The target was a kinase from Microbacteriaceae, possibly a single domain of it.

Target sequence: MATFAVVVNGAPASGKTTLSRILRAELDLPLVAKDAVKEALVEAVGAPLPTRDLGGLSQDVVWRVVGMIDGPVLVESFWGTGRDEEFFARGLKVAGVTSGVEIWCEAPLEVLRERFTTRPRHAVHDDANRMPEWEASARTARPISGFPVIRVDTTGPVDTAQLAAELRTMIPTPPDGQQHSA

Starting nanobody, numbered sequentially along the chain: QWQLVESGGGLVQAGGSLRLSCTASGRISSGNPFGWYRQTAGNEREWVAYIFGQIATYYADSVKGRFTISRDNAKNTVYLQMNSLKPEDTAVYYCAAAKEHWYGSRSPDSMDSWGQGTPVTVSS

Predicted complex (target, then binder):
């Protein structure tokens, strides 16, 4: 059961996917990423799925999978201020997460726009047709978890070793070492 | 915006201890970082100690092992315990707070609210 979560949030194209993969390796923690789940569902079905339903389902799967993980976990998605607070809080209860830290990835809107229009993505995401929705969301996006927030500017290089060191001071020491001795 | 009020400064002999308090006018949470900074005449404010969350504490090399920052969010108060004081610790000590924490940042420029300062004098 994952009682502590490192929540990696930010608008689409904010660099959260790249950062979360680096942090997974540096912290040696499991990572549950919504877009990876969404892509896996579409690949498993082999047919188009309604985008509205797929986003919600994918997020539900993320939280249920987090609930299966023992110890601290990285969770990466976009959660929007004003709409997703209740859904986020419900997800935490389903997963059994009682504490955490939110990493908020951000860059100037013009940088995000350039990244969003030029990045390669799985076709399920349909980025080109979603540009107006993306821009509205990116302009107003901010942290929503209620956890302590670490802000990260992804416009330039991120010192991921320093960020990982800060995170290690916040992540609870796992108790599993006692069980190994028996 | 918080109004921040420091207290606990004064005159102390080298080797002595002081505890500074910083009380905020409004509710604070572990998501709000706090710092202690100090200033001598003609110099820029220098960072002393910083707290983010419940237990994430950071110290300047010159005070590490001697000073301890802590917080009591129920009392809207942050503390600086200063032990083994040296004459070079003589300064005006400022409490500062921010709404947001940026990884690695402890600079005075990142803080949103400042107290008026409490003087500390360490006699030789």
């Amino acid at each position: 059961m994952a009682t502590f979560a490192v929540v990696v949030n930010g608008a689409p194209a904010s660099g959260k996917t790249t950062l979360s993969r680096i942090l997974r390796a540096e912290l040696d923690l499991p990572l549950v990423a919504k877009d990876a789940v969404k892509e896996a569902l579409v690949e498993a079905v082999g047919a188009p799925l309604p985008t509205r339903d797929l986003g919600g389902l994918s997020q539900d799967v993320v939280w249920r999978v987090v609930g299966m993980i023992d110890g601290p976990v990285l969770v990466e998605s976009f959660w929007g201020t004003g709409r997703d607070e209740e859904f986020f809080a419900r997800g935490l209860k389903v997963a059994g997460v009682t504490s955490g830290v939110e990493i908020w990835c951000e860059a100037p809107l013009e940088v995000l726009r350039e990244r969003f229009t030029t990045r390669p993505r799985h076709a399920v995401h349909d980025d080109a047709n979603r540009m107006p929705e993306w821009e509205a969301s990116a302009r107003t996006a901010r942290p929503i978890s209620g956890f302590p927030v670490i802000r990260v500017d992804t416009t330039g290089p991120v010192d991921t070793a320093q960020l990982a060191a800060e995170l290690r001071t916040m992540i609870p020491t796992p108790p599993d070492g006692q069980q190994h001795s028996a | 915006q918080w109004q921040l009020v420091e207290s606990g400064g004064g005159l102390v002999q080298a080797g002595g201890s002081l505890r500074l308090s910083c009380t905020a006018s409004g509710r604070i949470s572990s998501g709000n970082p706090f710092g202690w900074y100090r200033q001598t005449a003609g110099n820029e404010r220098e960072w002393v100690a910083y707290i983010f969350g419940q237990i994430a504490t950071y110290y300047a090399d010159s005070v590490k092992g001697r000073f301890t920052i802590s917080r009591d969010n129920a009392k809207n108060t942050v503390y600086l315990q200063m032990n083994s004081l040296k004459p070079e610790d003589t300064a005006v000590y400022y409490c500062a707070a921010a709404k947001e924490h940026w990884y690695g940042s402890r600079s005075p420029d990142s803080m949103d609210s400042w107290g008026q300062g409490t003087p500390v004098t360490v006699s030789s």

All structures and effects on binding were predicted by computation rather than measured.

## Step 1: Positions 58, 101 and 103

The variant carrying Tyr58→Phe, His101→Val and Tyr103→Val was predicted to bind less tightly than the starting design, which remained the reference. In the binder's CDR3, His101 had rested against target Ile150, and Tyr103 against target Val152, Val158, Asp159, Gln162 and Leu163. Tyr58 in CDR2 had only grazed the surface. The variant could not be placed reliably, perhaps because valine was too short to replace either CDR3 ring.

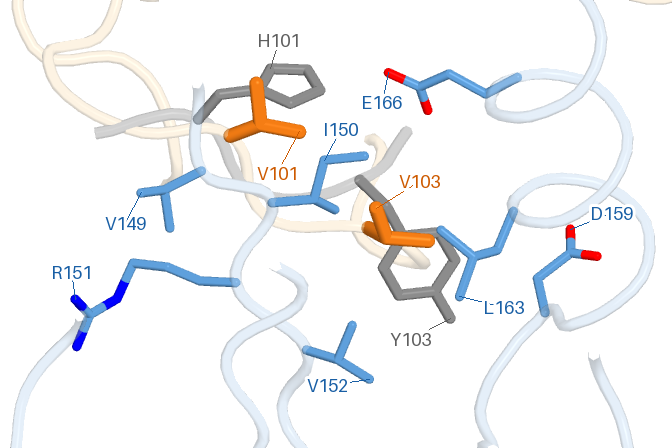
Tyr103→Val and His101→Val are shown near target Ile150, Arg151, Leu163 and Glu166, with old side chains gray, new ones orange and target residues blue. Dashes in these pictures mark polar contacts in a single prediction; the description keeps to bonds found in a majority of the models.

## Step 2: Position 101

The modelled interaction suffered with His101→Ile, and no dependable binding pose emerged. Besides touching Ile150, the histidine had hydrogen-bonded to target Glu166. Isoleucine offered nonpolar surface but could not supply that bond, a plausible cause of the decline.

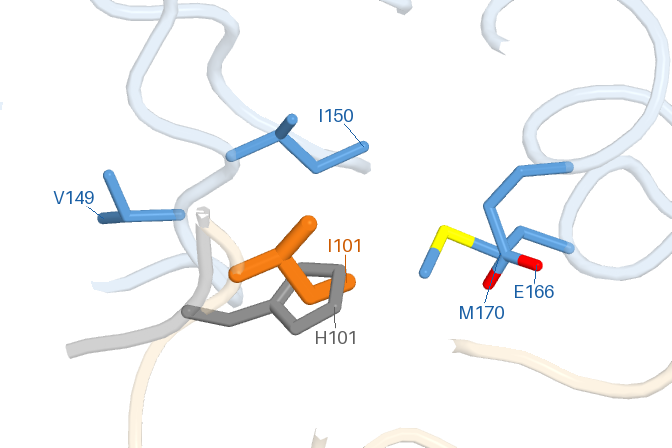
His101→Ile is shown with target Val149, Ile150, Glu166 and Met170.

## Step 3: Positions 31, 103 and 106

With Gly31→Lys, Tyr103→Phe and Arg106→Leu, the nanobody was expected to bind less strongly. Gly31 in CDR1 had made no lasting contact, Tyr103 had hydrogen-bonded to the backbone of target Asp159, and Arg106 in CDR3 had formed a salt bridge with target Glu166. The variant's placement was uncertain, and no single change could be blamed.

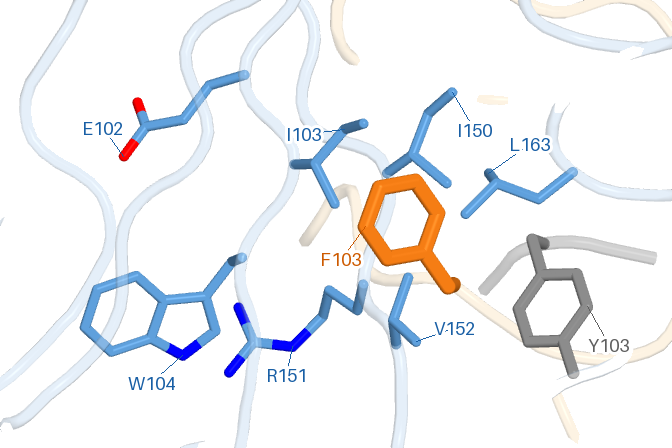
Tyr103→Phe is overlaid on the reference pose near target Ile150, Arg151, Val152 and Leu163.

## Step 4: Positions 31, 100 and 104

Swapping in Gly31→Phe, Glu100→Tyr and Gly104→Arg left a weaker predicted binder with no reliable pose. In CDR3, Glu100 had formed a salt bridge with target Arg151, which neutral tyrosine could not reproduce. The backbone of Gly104 had hydrogen-bonded to target Glu166, so there may also have been little room for arginine.

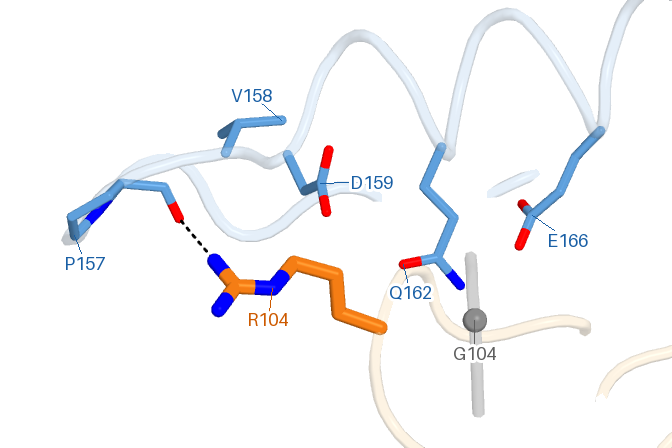
Gly104→Arg is shown near target Asp159, Gln162 and Glu166.

## Step 5: Positions 30, 52 and 55

The Ser30→Tyr, Phe52→Leu and Ile55→Tyr variant performed worse than the reference in prediction. Phe52 in CDR2 had covered a hydrophobic patch of target Pro148, Val149, Ile150 and Met170, while binder Ser30 and Ile55 had only brushed the target. Leucine may have covered the patch less well, but no trustworthy pose was available to check.

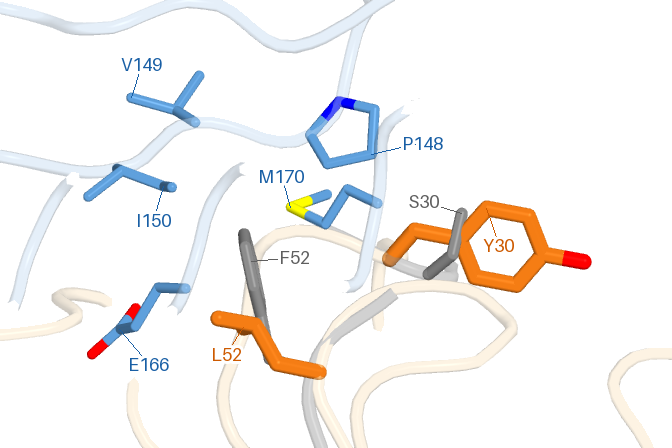
Phe52→Leu and Ser30→Tyr are overlaid on the reference pose near target Pro148, Ile150 and Met170.

## Step 6: Position 103

Benchmarked against the reference, Tyr103→Asn ranked lower for predicted binding and gave no clear pose. The tyrosine's target neighbours had included Val152, Val158 and Leu163. A small polar amide was probably a poor substitute for a ring among these nonpolar side chains.

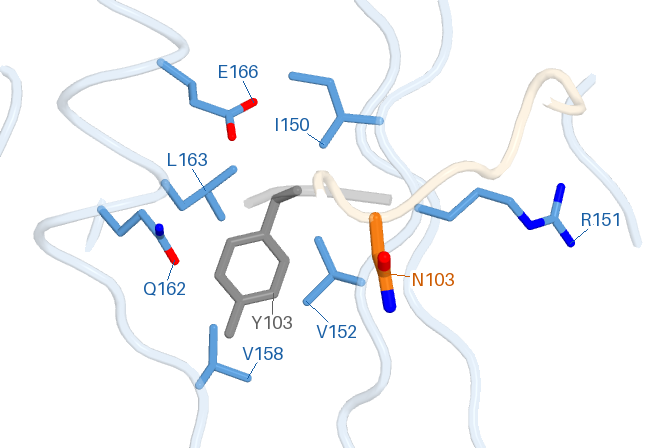
Tyr103→Asn is overlaid on the reference pose near target Val152, Val158 and Leu163.

## Step 7: Positions 30, 52 and 101

The variant carrying Ser30→Tyr, Phe52→Trp and His101→Val was predicted to bind less tightly, and its position on the target was unresolved. Tryptophan may have crowded the patch that Phe52 had covered, though losing the histidine's bond to target Glu166 could have been enough.

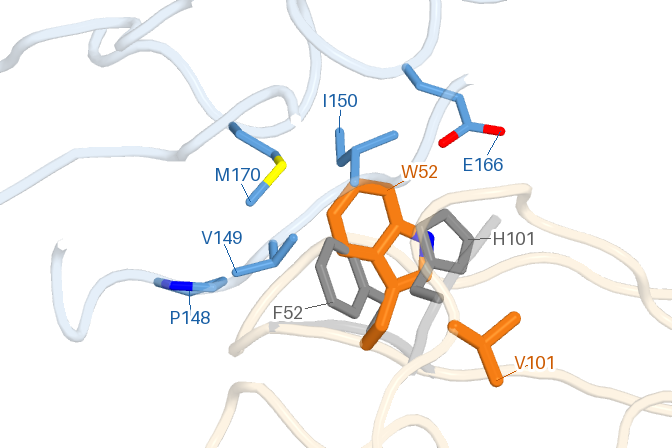
Phe52→Trp and His101→Val are overlaid on the reference pose near target Ile150, Glu166 and Met170.

## Step 8: Position 101

The computed interaction suffered with His101→Ala, which yielded no convincing complex. Alanine offered little surface to target Ile150 and no side-chain bond to target Glu166. Since both small and bulky nonpolar replacements had fared worse, histidine's flat, polar ring seemed to matter.

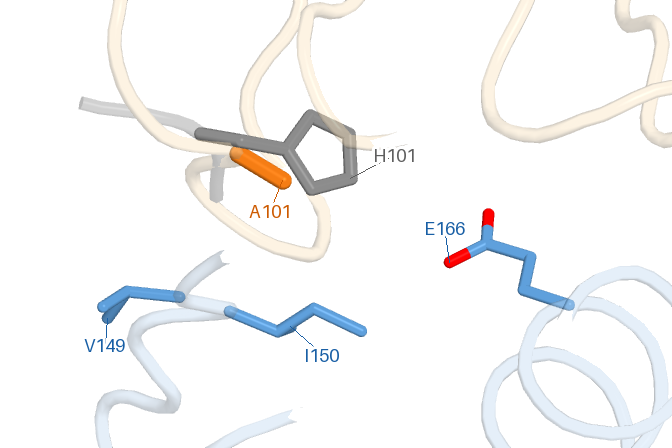
His101→Ala is shown with target Val149, Ile150 and Glu166.

## Step 9: Positions 100, 102 and 103

With Glu100→Trp, Trp102→Asn and Tyr103→Asn, the nanobody was expected to bind less strongly. Its Trp102 had lain against target Glu106, Arg151 and Asp153. The variant, which could not be positioned reliably, lacked that ring and the charge paired with Arg151, and Tyr103→Asn had already been unfavorable alone.

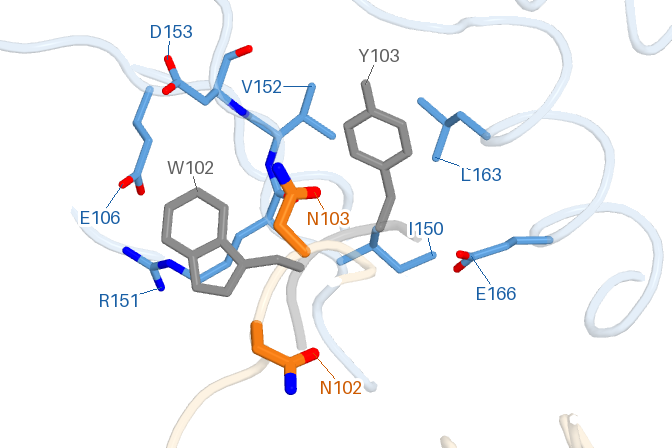
Tyr103→Asn and Trp102→Asn are overlaid on the reference pose near target Glu106, Arg151, Asp153 and Leu163.

## Step 10: Position 103

Swapping in Tyr103→Phe alone gave a stronger predicted binder, which became the reference. Phenylalanine lost the hydrogen bond to target Asp159 but still lay against Val158, Asp159, Gln162 and Leu163, and kept the main-chain bond to target Arg151. This partly hydrophobic site apparently preferred the ring without its hydroxyl.

Elsewhere, binder Ile55 settled against target Thr169, and binder Trp102 left target Asp153. Target Glu166 lost its bonds to binder Gly104 and Arg106 but gained a hydrogen bond from Tyr58 and packing from His101. The setback in step 3 therefore probably involved the accompanying changes.

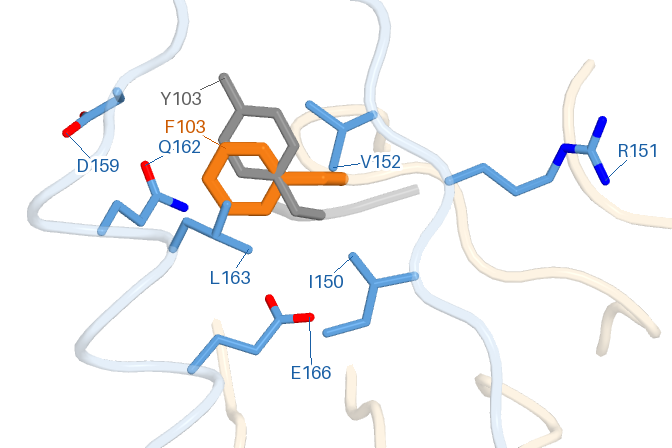
Tyr103→Phe is shown with target Arg151, Asp159, Gln162 and Leu163.

## Step 11: Positions 30, 102 and 106

The Ser30→Met, Trp102→Tyr and Arg106→Thr variant performed better in prediction, and all three changes were carried forward. Tyr102 stayed against target Arg151 but lost tryptophan's contact with target Glu106. Met30 and Thr106 made no persistent contact, replacing residues that had only skimmed the target.

Binder Tyr58 gained a hydrogen bond to target Gln162, while target Val149 gained packing from binder Glu100 and a main-chain bond to His101. The benefit may have come from this resettling, but could not be assigned to one change.

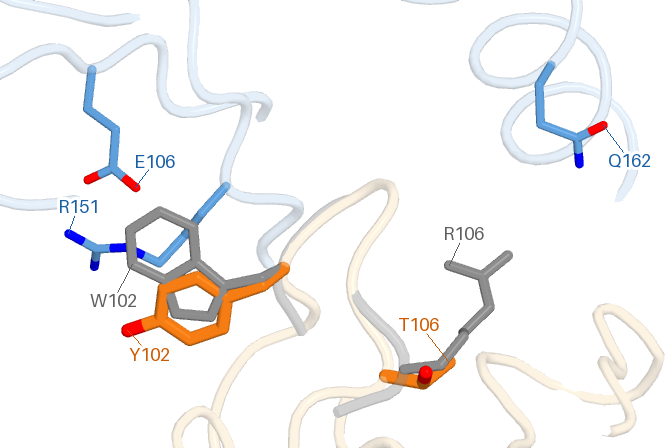
Trp102→Tyr and Arg106→Thr are shown with target Glu106, Arg151 and Gln162.

## Step 12: Positions 100, 102 and 103

Benchmarked against the reference, the Glu100→Tyr, Tyr102→Asn and Phe103→Ile variant ranked far lower for predicted binding and was set aside. Tyr100 touched target Arg151 without a salt bridge, and Asn102 replaced ring packing on that arginine with a hydrogen bond. Ile103 reached target Val152 but lost Val158, Asp159, Glu166 and the main-chain bond to Arg151.

Binder Tyr58 also lost its hydrogen bonds, and Ile55 left target Thr169. Contacts regained by binder Phe52 and Gly104 evidently did not compensate.

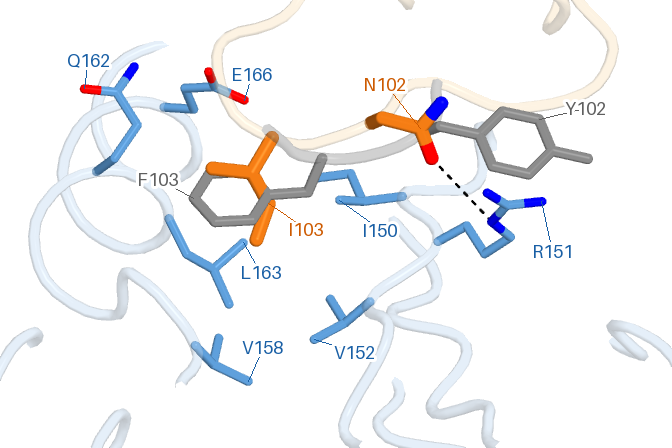
Phe103→Ile and Tyr102→Asn are shown with target Arg151, Val152, Val158 and Leu163.

## Step 13: Position 55

The Ile55→Arg variant was predicted to bind more tightly and became the reference. This CDR2 residue lay against target Thr169 before and after, while binder Glu100 and His101 lost their contacts with target Val149. Arginine's long chain and charged tip may have suited a polar helix surface, but the contacts did not explain the gain.

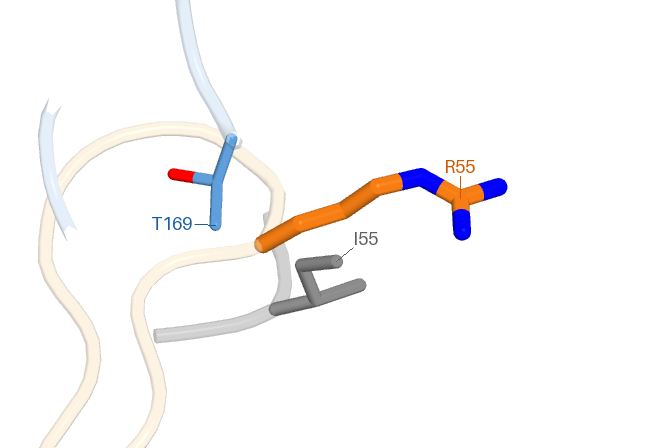
Ile55→Arg is shown with target Thr169.

## Step 14: Position 30

The modelled interaction was essentially unaffected by Met30→Ser, so the reference kept methionine. Either CDR1 side chain only grazed target Pro148, consistent with a minor role. Binder Phe52 gained contact with target Glu166 without evident benefit.

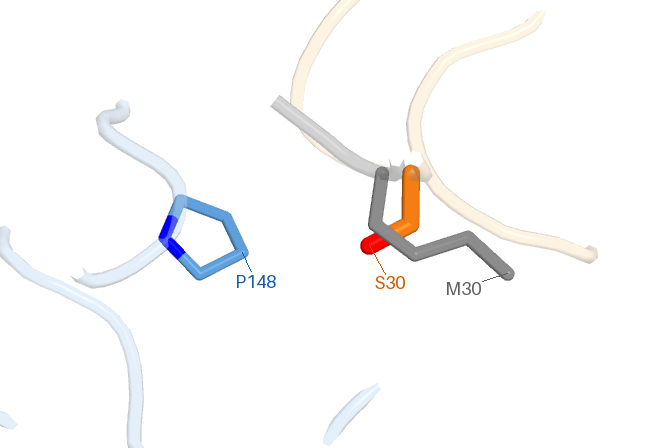
Met30→Ser is shown with target Pro148.

## Step 15: Position 102

With Tyr102→Leu, the nanobody was expected to bind far less strongly, and the change was dropped. Leucine still touched target Arg151, but the binder shifted on the target. An aromatic ring can lie flat against arginine's charged group, an interaction unavailable to leucine that may have steadied the pose.

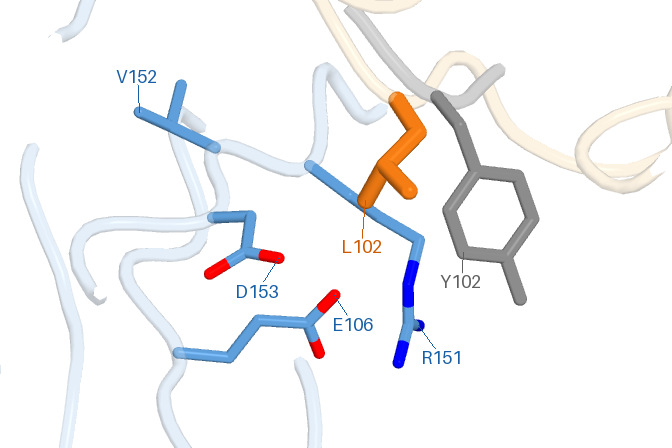
Tyr102→Leu is shown with target Glu106, Arg151, Val152 and Asp153.

## The resulting design

The best design came from step 13 and carried Ser30→Met, Ile55→Arg, Trp102→Tyr, Tyr103→Phe and Arg106→Thr. It ranked far above the start for predicted binding, with a confidently modelled interface.

Final sequence: QWQLVESGGGLVQAGGSLRLSCTASGRISMGNPFGWYRQTAGNEREWVAYIFGQRATYYADSVKGRFTISRDNAKNTVYLQMNSLKPEDTAVYYCAAAKEHYFGSTSPDSMDSWGQGTPVTVSS

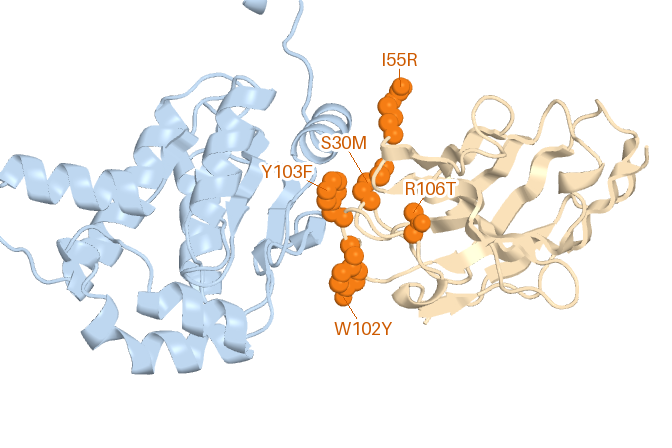
The final complex is shown with the target pale blue, the binder pale orange and side chains that differ from the start as orange spheres.

The predictions favored a binder whose CDR3 paired its backbone with the target strand at Arg151. They favored glutamate at binder position 100 to meet that arginine's charge, and an aromatic ring at 102 to lie against it. Histidine at 101 bridged target Ile150 and Glu166, and phenylalanine at 103 suited the site beside target Gln162 and Leu163. In CDR2, Phe52 covered target Ile150 and Met170, Ala56 and the hydrogen-bonding Tyr58 met target Glu166, and arginine was preferred to isoleucine at 55.

The predictions disfavored aliphatic residues at 101, leucine at 102 and asparagine at 103. Replacing Glu100, Phe52 or Gly104, or placing valine or isoleucine at 103, also looked risky, although those changes were tested only alongside others.